Designing a minibinder against a tautomerase cis-CaaD-like protein

The target is a tautomerase cis-CaaD-like domain-containing protein from Opisthokonta.

Target sequence: MPLHRLFVPPTLYSDQDRKDIAAAITAIYISLKLPPFYVVVLFIDVPVTHYFVSGRNNDKFLRIGIEHIARQFSNEAAKRGFMDRYEAVLAPWTKDRGIDWEVQLTEDDRNLWNENGMSPPLPGTDDEELWRIQNKAVPYGSYKF

Starting binder: NLARLYRKYGKDYREFLEEKGKNFSLDEIEKQLDQYDEKSLFMAFSVILQNIPDMDPKERKRGFDVFDKVVKKIEQ

This is the structural model for those sequences.
């Protein structure tokens, strides 16, 4: 499950921007062969009077927190490669908008993760492919019985 | 290479989806894939991606097969 929390001043992105950002983020993971429904993107509006950077209110700052569970990075180069790709994909809404922003990613324990009440199938298995094709967490293995 | 295409064609991507991306054929994309220029590859990538969540499982499996070919071509 990739979870992307985007903490935004309410005026930073239009409804269309939000749709486009969510699609661009999802595309990264579809290209990595994750089930599309694993990708969750949340825009969390933070009123400017509650948004502080360097101890000051800021209406031109984006904070992105990412959690990965379904996949783990093999090495430090893979981590940097993903972060660089993420930045380049989101550049139309970050660098190109002349804002400041921060992206931080955490890798989580997959044994503390359920989809529709089930422990998800391991990467590269036929059961993960079933979930990918169905675009839904469906009973598999012992969950079928 | 995907990151670079988003930077280069990101504006065209939205305009394309509004004008032409609503009517596409996976079979036509697959047939034409080797003749696509860089912009057409990105448009095909974007159109398939936009529609994958709404496909039924059979069409989605076909959509993924074509999508993978497009991505492979982009990364050449």
């Amino acid at each position: 499950m990739p979870l992307h929390r985007l903490f935004v001043p309410p005026t930073l992105y239009s409804d269309q921007d939000r749709k486009d950002i969510a699609a661009a983020i999802t595309a990264i993971y579809i290209s990595l062969k994750l089930p599309p429904f694993y990708v969750v993107v949340l825009f969390i509006d933070v009123p400017v009077t509650h948004y502080f950077v360097s101890g000051r209110n800021n209406d031109k700052f984006l904070r992105i927190g990412i959690e990965h569970i379904a996949r783990q990075f093999s090495n430090e180069a893979a981590k940097r490669g993903f972060m660089d790709r993420y930045e380049a994909v989101l550049a139309p809404w970050t660098k190109d908008r002349g804002i400041d922003w921060e992206v931080q990613l955490t890798e989580d324990d997959r044994n503390l993760w359920n989809e529709n009440g089930m422990s998800p199938p391991l990467p590269g298995t036929d059961d993960e492919e079933l979930w990918r094709i169905q675009n839904k967490a469906v009973p598999y293995g012992s969950y079928k019985f | 290479n995907l990151a670079r295409l988003y930077r280069k064609y990101g504006k065209d991507y939205r305009e394309f989806l509004e004008e032409k991306g609503k009517n596409f054929s996976l079979d036509e994309i697959e047939k034409q894939l080797d003749q696509y220029d860089e912009k057409s590859l990105f448009m095909a990538f974007s159109v398939i991606l936009q529609n994958i969540p709404d496909m039924d499982p059979k069409e989605r499996k076909r959509g993924f097969d074509v999508f993978d070919k497009v991505v492979k071509k982009i990364e050449q």

Every structure here is predicted, and every outcome is computed from the modelled interface rather than measured.

1. Q: With the starting binder as the reference, what does Arg14Val/Phe64Glu do? A: The modelled interface deteriorates sharply, and the binder cannot be placed reliably. Arg14, in binder helix 1, had a salt bridge to target Asp20, while Phe64, in helix 4, nestled among target Ile30, Pro36, Arg132 and Ile133. A carboxylate probably suits that largely nonpolar patch poorly, but either mutation could be responsible.

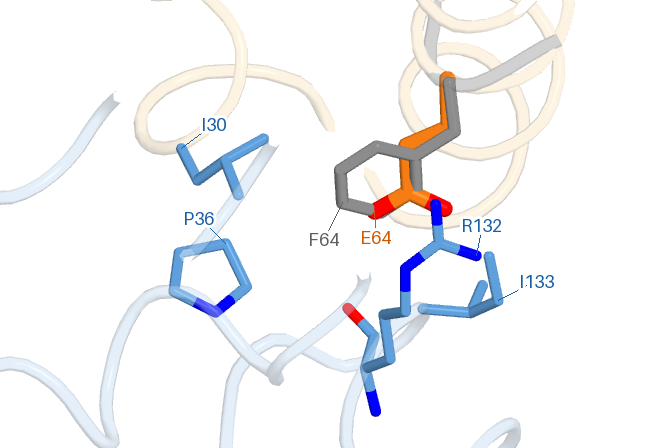
Phe64Glu laid onto the reference pose, with the old side chain gray, the new one orange, and target Ile30, Pro36, Arg132 and Ile133 blue. These views use one predicted model apiece and draw its polar contacts as dashes; a bond that most other predictions lack is treated as absent in the text.

2. Q: How does Arg7Tyr/Pro57Val fare? A: It is predicted to be harmless, and the reference stays. Binder position 7, in helix 1, trades a salt bridge with target Asp96 for contact with Ala91. In helix 4, valine meets target Gln134 as proline did. New packing elsewhere may offset the lost charge pairing, which includes binder Asp68 with target Lys33.

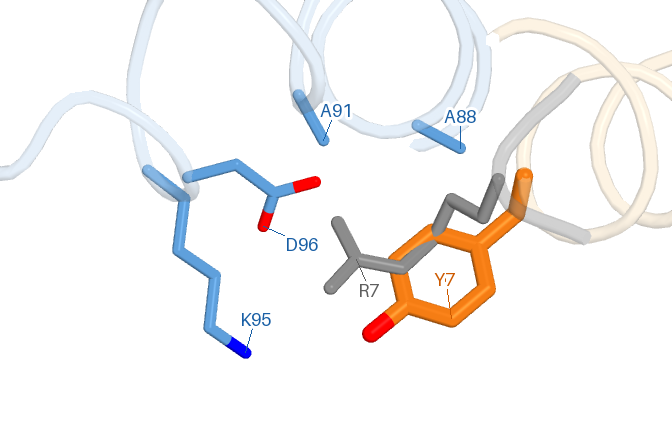
Arg7Tyr beside target Ala88, Ala91, Lys95 and Asp96.

3. Q: What follows from Asp68Pro in helix 4? A: The modelled interface improves, and this becomes the reference. The local change does not explain why: the salt bridge to target Lys33 goes, and proline finds no lasting partner. Proline may adjust the helix and the binder's seating, since binder Tyr13 now hydrogen-bonds to target Asp20 and binder Ile52 reaches target Pro36.

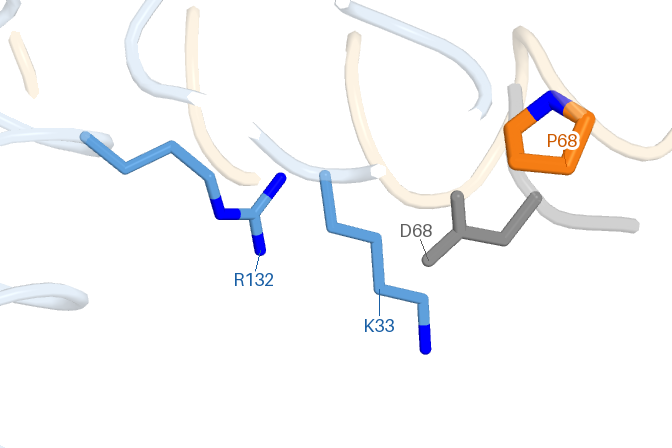
Asp68Pro with target Lys33 and Arg132.

4. Q: What about Ile52Asn in helix 3? A: The predicted effect is strongly negative, leaving the binder's placement uncertain. Isoleucine rested against target Pro36, and a polar amide is probably a poor partner for that nonpolar ring.

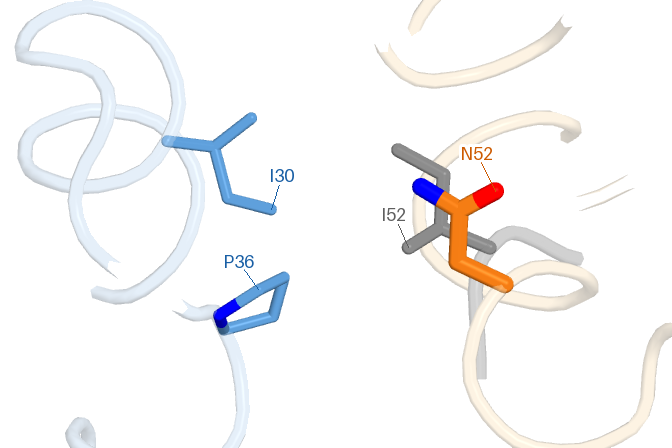
Ile52Asn near target Ile30 and Pro36.

5. Q: How does the design respond to Phe45Val, also in helix 3? A: This is expected to hurt badly, and no dependable bound arrangement emerges. Phenylalanine lay against target Ala27. Valine is still hydrophobic, but may be too short to fill that space or support the binder's own fold.

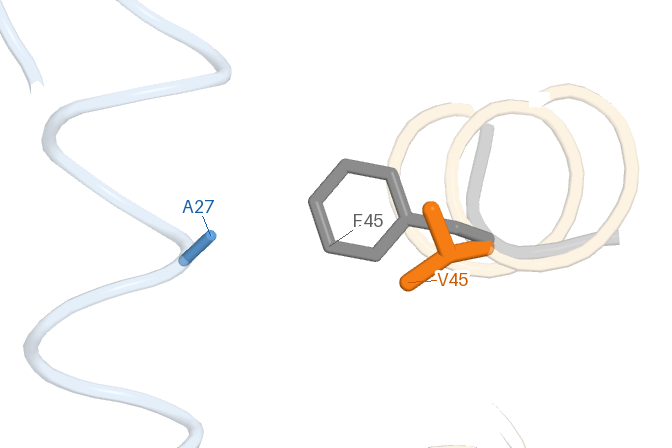
Phe45Val with target Ala27.

6. Q: What comes of Ile52Trp/Pro57Leu? A: The pair is predicted to be harmful. Tryptophan keeps target Pro36 and adds Ile30, while leucine sits against target Ile133 and Gln134, which proline only grazed. However, binder Phe64 loses target Ile30. The bulky indole may displace a useful contact, although its effect is not separated from leucine's.

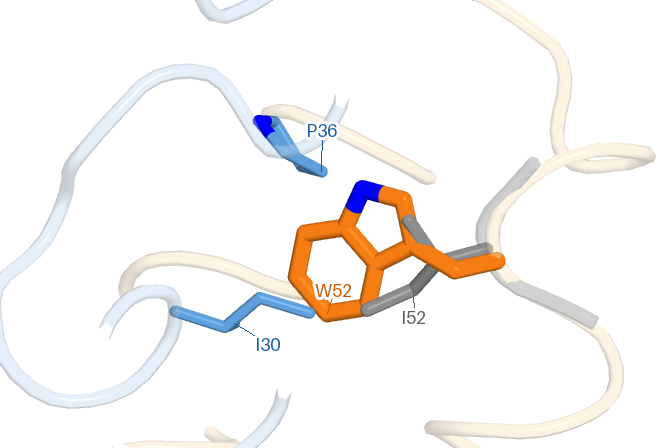
Ile52Trp beside target Ile30 and Pro36.

7. Q: What does Val71Tyr do in helix 4? A: Its predicted effect is positive, and it joins the reference. Valine had no persistent target contact, whereas tyrosine reaches target Ala27 and Ser31 and hydrogen-bonds to Arg85. The longer side chain seems to span a gap, offering a ring for packing and a hydroxyl for a polar partner. Binder Phe67 also gains target Ala27.

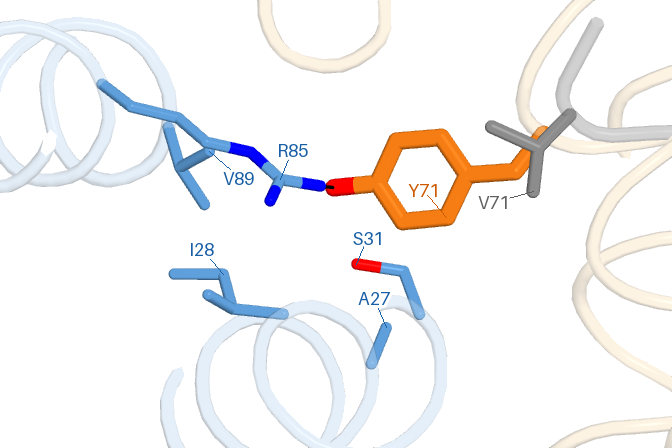
Val71Tyr among target Ala27, Ile28, Ser31, Arg85 and Val89.

8. Q: What happens with Arg7Glu? A: The modelled interface deteriorates greatly. Arginine lay along target Pro92 and formed a salt bridge with Asp96; glutamate puts a negative charge beside that same aspartate. Since tyrosine was tolerated here in trial 2, repulsion is a likelier cause than the missing bridge alone.

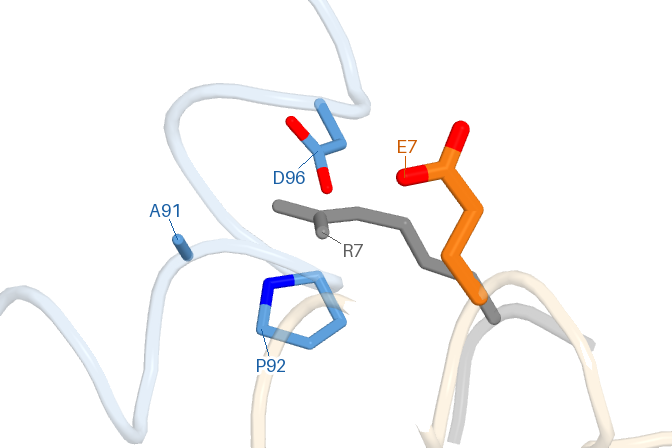
Arg7Glu with target Ala91, Pro92 and Asp96.

9. Q: How does Arg14Leu/Phe67Arg compare with the reference? A: It is predicted to be very harmful, with no trustworthy placement of the binder. Arg14 touched target Gln16, and Phe67, in helix 4, covered target Ala27 and Ile30. Burying a charge there could be costly, as could placing leucine in polar surroundings, and the trial cannot tell these apart.

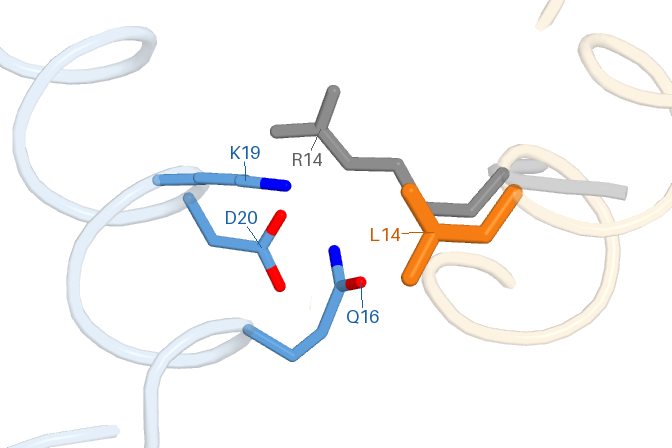
Arg14Leu laid onto the reference pose, with target Gln16, Lys19 and Asp20.

10. Q: What is the effect of Tyr6Lys in helix 1? A: The mutation is expected to hurt. Tyrosine contacted target Asp20, Ala24 and Trp93. Lysine retains Asp20 and Trp93 and forms a salt bridge with the aspartate, but loses Ala24, and binder Arg7, Tyr13 and Arg14 also lose packing. The ring apparently seats this helix better than the added charge pair does.

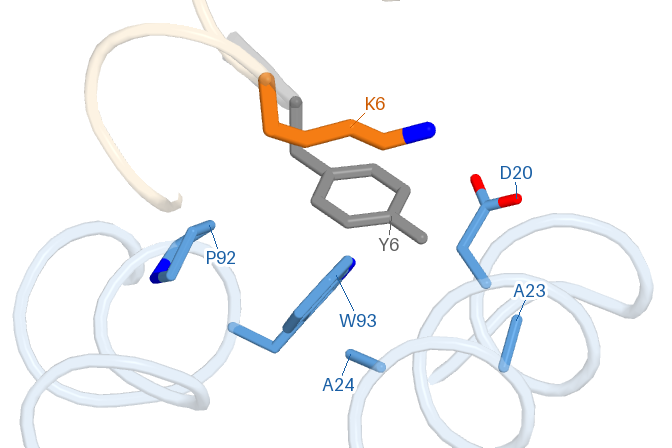
Tyr6Lys amid target Asp20, Ala23, Ala24, Pro92 and Trp93.

11. Q: And Tyr13His, farther along helix 1? A: It is predicted to be helpful and enters the reference. Histidine preserves the hydrogen bond to target Asp20 without tyrosine's packing against that residue. A smaller polar ring may fit more comfortably, though the contacts do not clearly explain the gain.

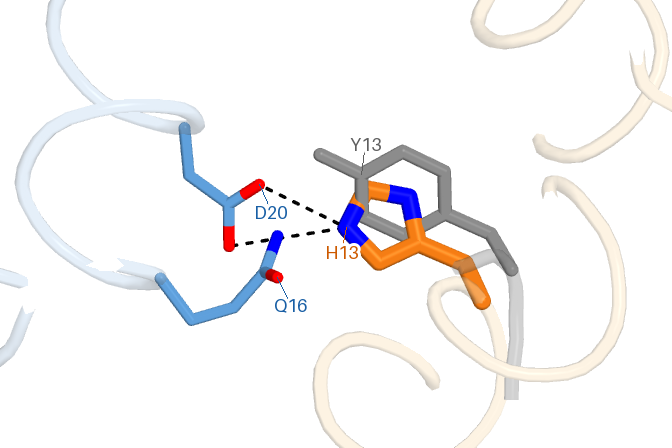
Tyr13His near target Gln16 and Asp20.

12. Q: Where does Tyr6Phe/Arg60Gln lead? A: The predicted effect is heavily negative, and the complex cannot be modelled with confidence. Binder Tyr6 touched target Asp20, Ala24, Pro92 and Trp93. Binder Arg60, in helix 4, hydrogen-bonded to the backbone of target Ile133 and Gln134 and lay against Asn135. Losing tyrosine's hydroxyl, arginine's long reach to the backbone, or both may be responsible.

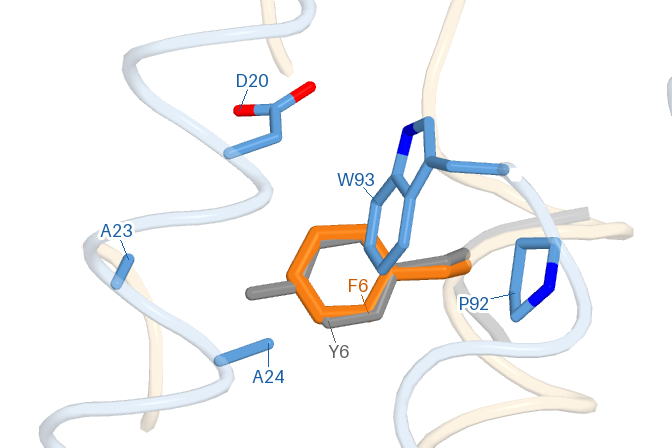
Tyr6Phe with target Asp20, Ala23, Ala24, Pro92 and Trp93.

13. Q: What does Arg7Ser/Leu49Gln bring? A: The modelled interface deteriorates severely, and the binder shifts. Serine loses the salt bridge to target Asp96 and finds no stable replacement. In helix 3, leucine covered target Ala23 and Ala27, but glutamine keeps only Ala27. Both a shortened side chain and a polar group facing alanines could unseat the binder.

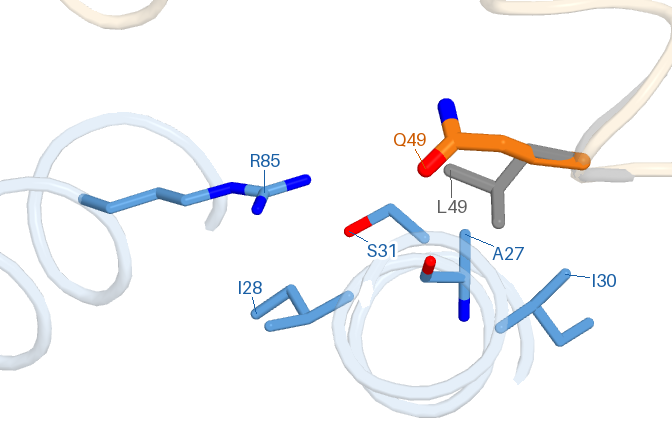
Leu49Gln, with the old binder laid onto the new pose, beside target Ala27, Ile28, Ile30, Ser31 and Arg85.

14. Q: How does Tyr6Met/Phe64Tyr turn out? A: It is expected to hurt a great deal. Methionine keeps target Asp20 and Trp93 but loses Ala24 and Pro92. Binder Tyr64 gains a hydrogen bond to the backbone of target Arg132 while losing Ile30 and Ile133, and binder His13 no longer bonds to target Asp20. The new bond seemingly cannot repay these losses, though neither mutation is tested alone.

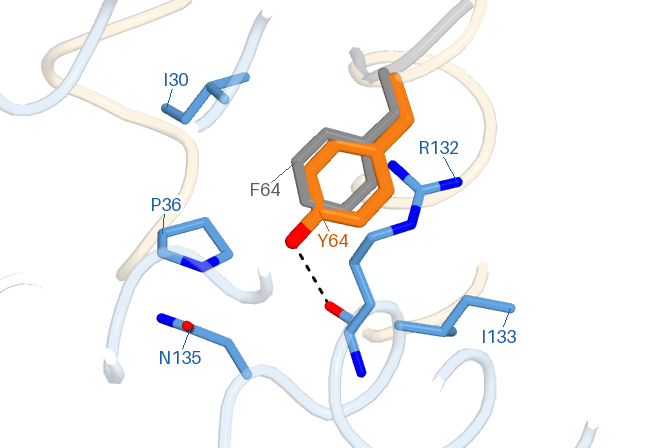
Phe64Tyr among target Ile30, Pro36, Arg132, Ile133 and Asn135.

15. Q: What does Pro57Asp do? A: The predicted effect is neutral, so the reference stands. Aspartate makes fuller contact with target Ile133 and Gln134 than proline did, and binder Arg60 gains packing against Ile133. Binder Tyr6 loses target Pro92, which may cancel any benefit.

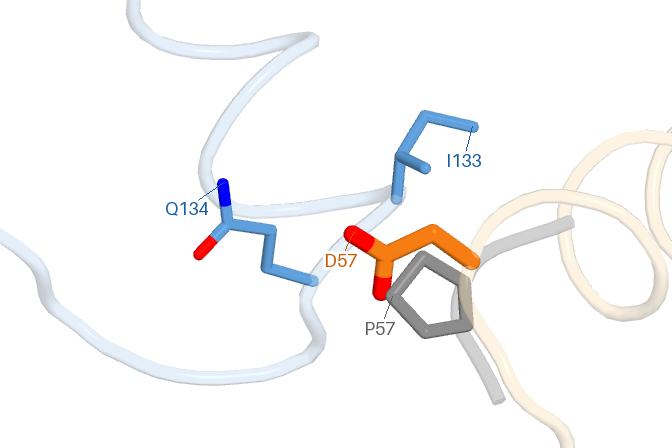
Pro57Asp beside target Ile133 and Gln134.

16. Q: What about Pro57Asp/Pro68Asp? A: The modelled interface improves, and both mutations are kept. Binder Asp57 again meets target Ile133 and Gln134, and Asp68 restores the salt bridge to target Lys33, although binder Ile52 loses target Pro36. Comparison with trial 15 points to Asp68 in this setting. Because removing it was favorable in trial 3, its value probably depends on the surrounding sequence.

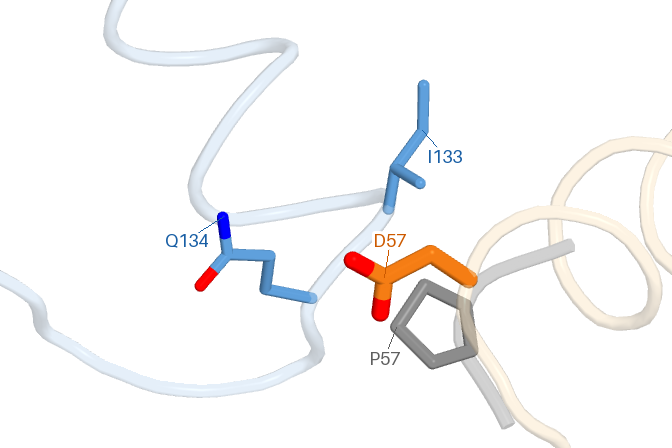
Pro57Asp in the paired mutation, with target Ile133 and Gln134.

The best design comes from trial 16 and differs from the start by Tyr13His/Pro57Asp/Val71Tyr. Its interface is confidently modelled and predicted to be far better than the starting one.

Final binder: NLARLYRKYGKDHREFLEEKGKNFSLDEIEKQLDQYDEKSLFMAFSVILQNIPDMDDKERKRGFDVFDKVYKKIEQ

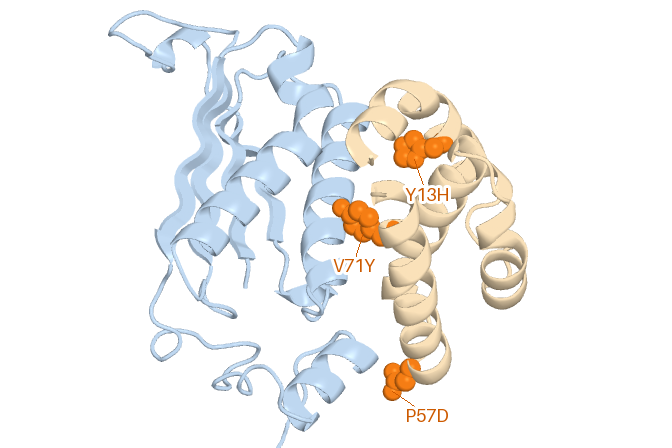
The whole final complex, with the target pale blue, the binder pale orange, and side chains that differ from the start as orange spheres.

Against this target, the predictions favor hydrophobic binder residues at the center: Phe45, Leu49 and Phe67 over the target helix bearing Ala23, Ala27 and Ile30, and Phe64 among target Ile30, Pro36, Arg132 and Ile133. At binder position 52 they favor isoleucine over asparagine. Tyrosine suits position 6, against target Ala24 and Trp93, and position 71, where it reaches target Ser31 and Arg85.

Around that center, they favor matched polar partners: binder His13 with target Asp20, binder Arg7 with target Asp96, binder Arg60 with the target backbone at Ile133 and Gln134, and, in the final context, binder Asp68 with target Lys33. Binder position 57 appears fairly tolerant. Support for Leu49, Arg60, Phe64 and Phe67 rests on contacts and paired mutations, so it is less certain. The predictions disfavor a negative charge beside target Asp96, smaller or polar side chains on the nonpolar surface, and new polar bonds gained at the expense of aromatic packing.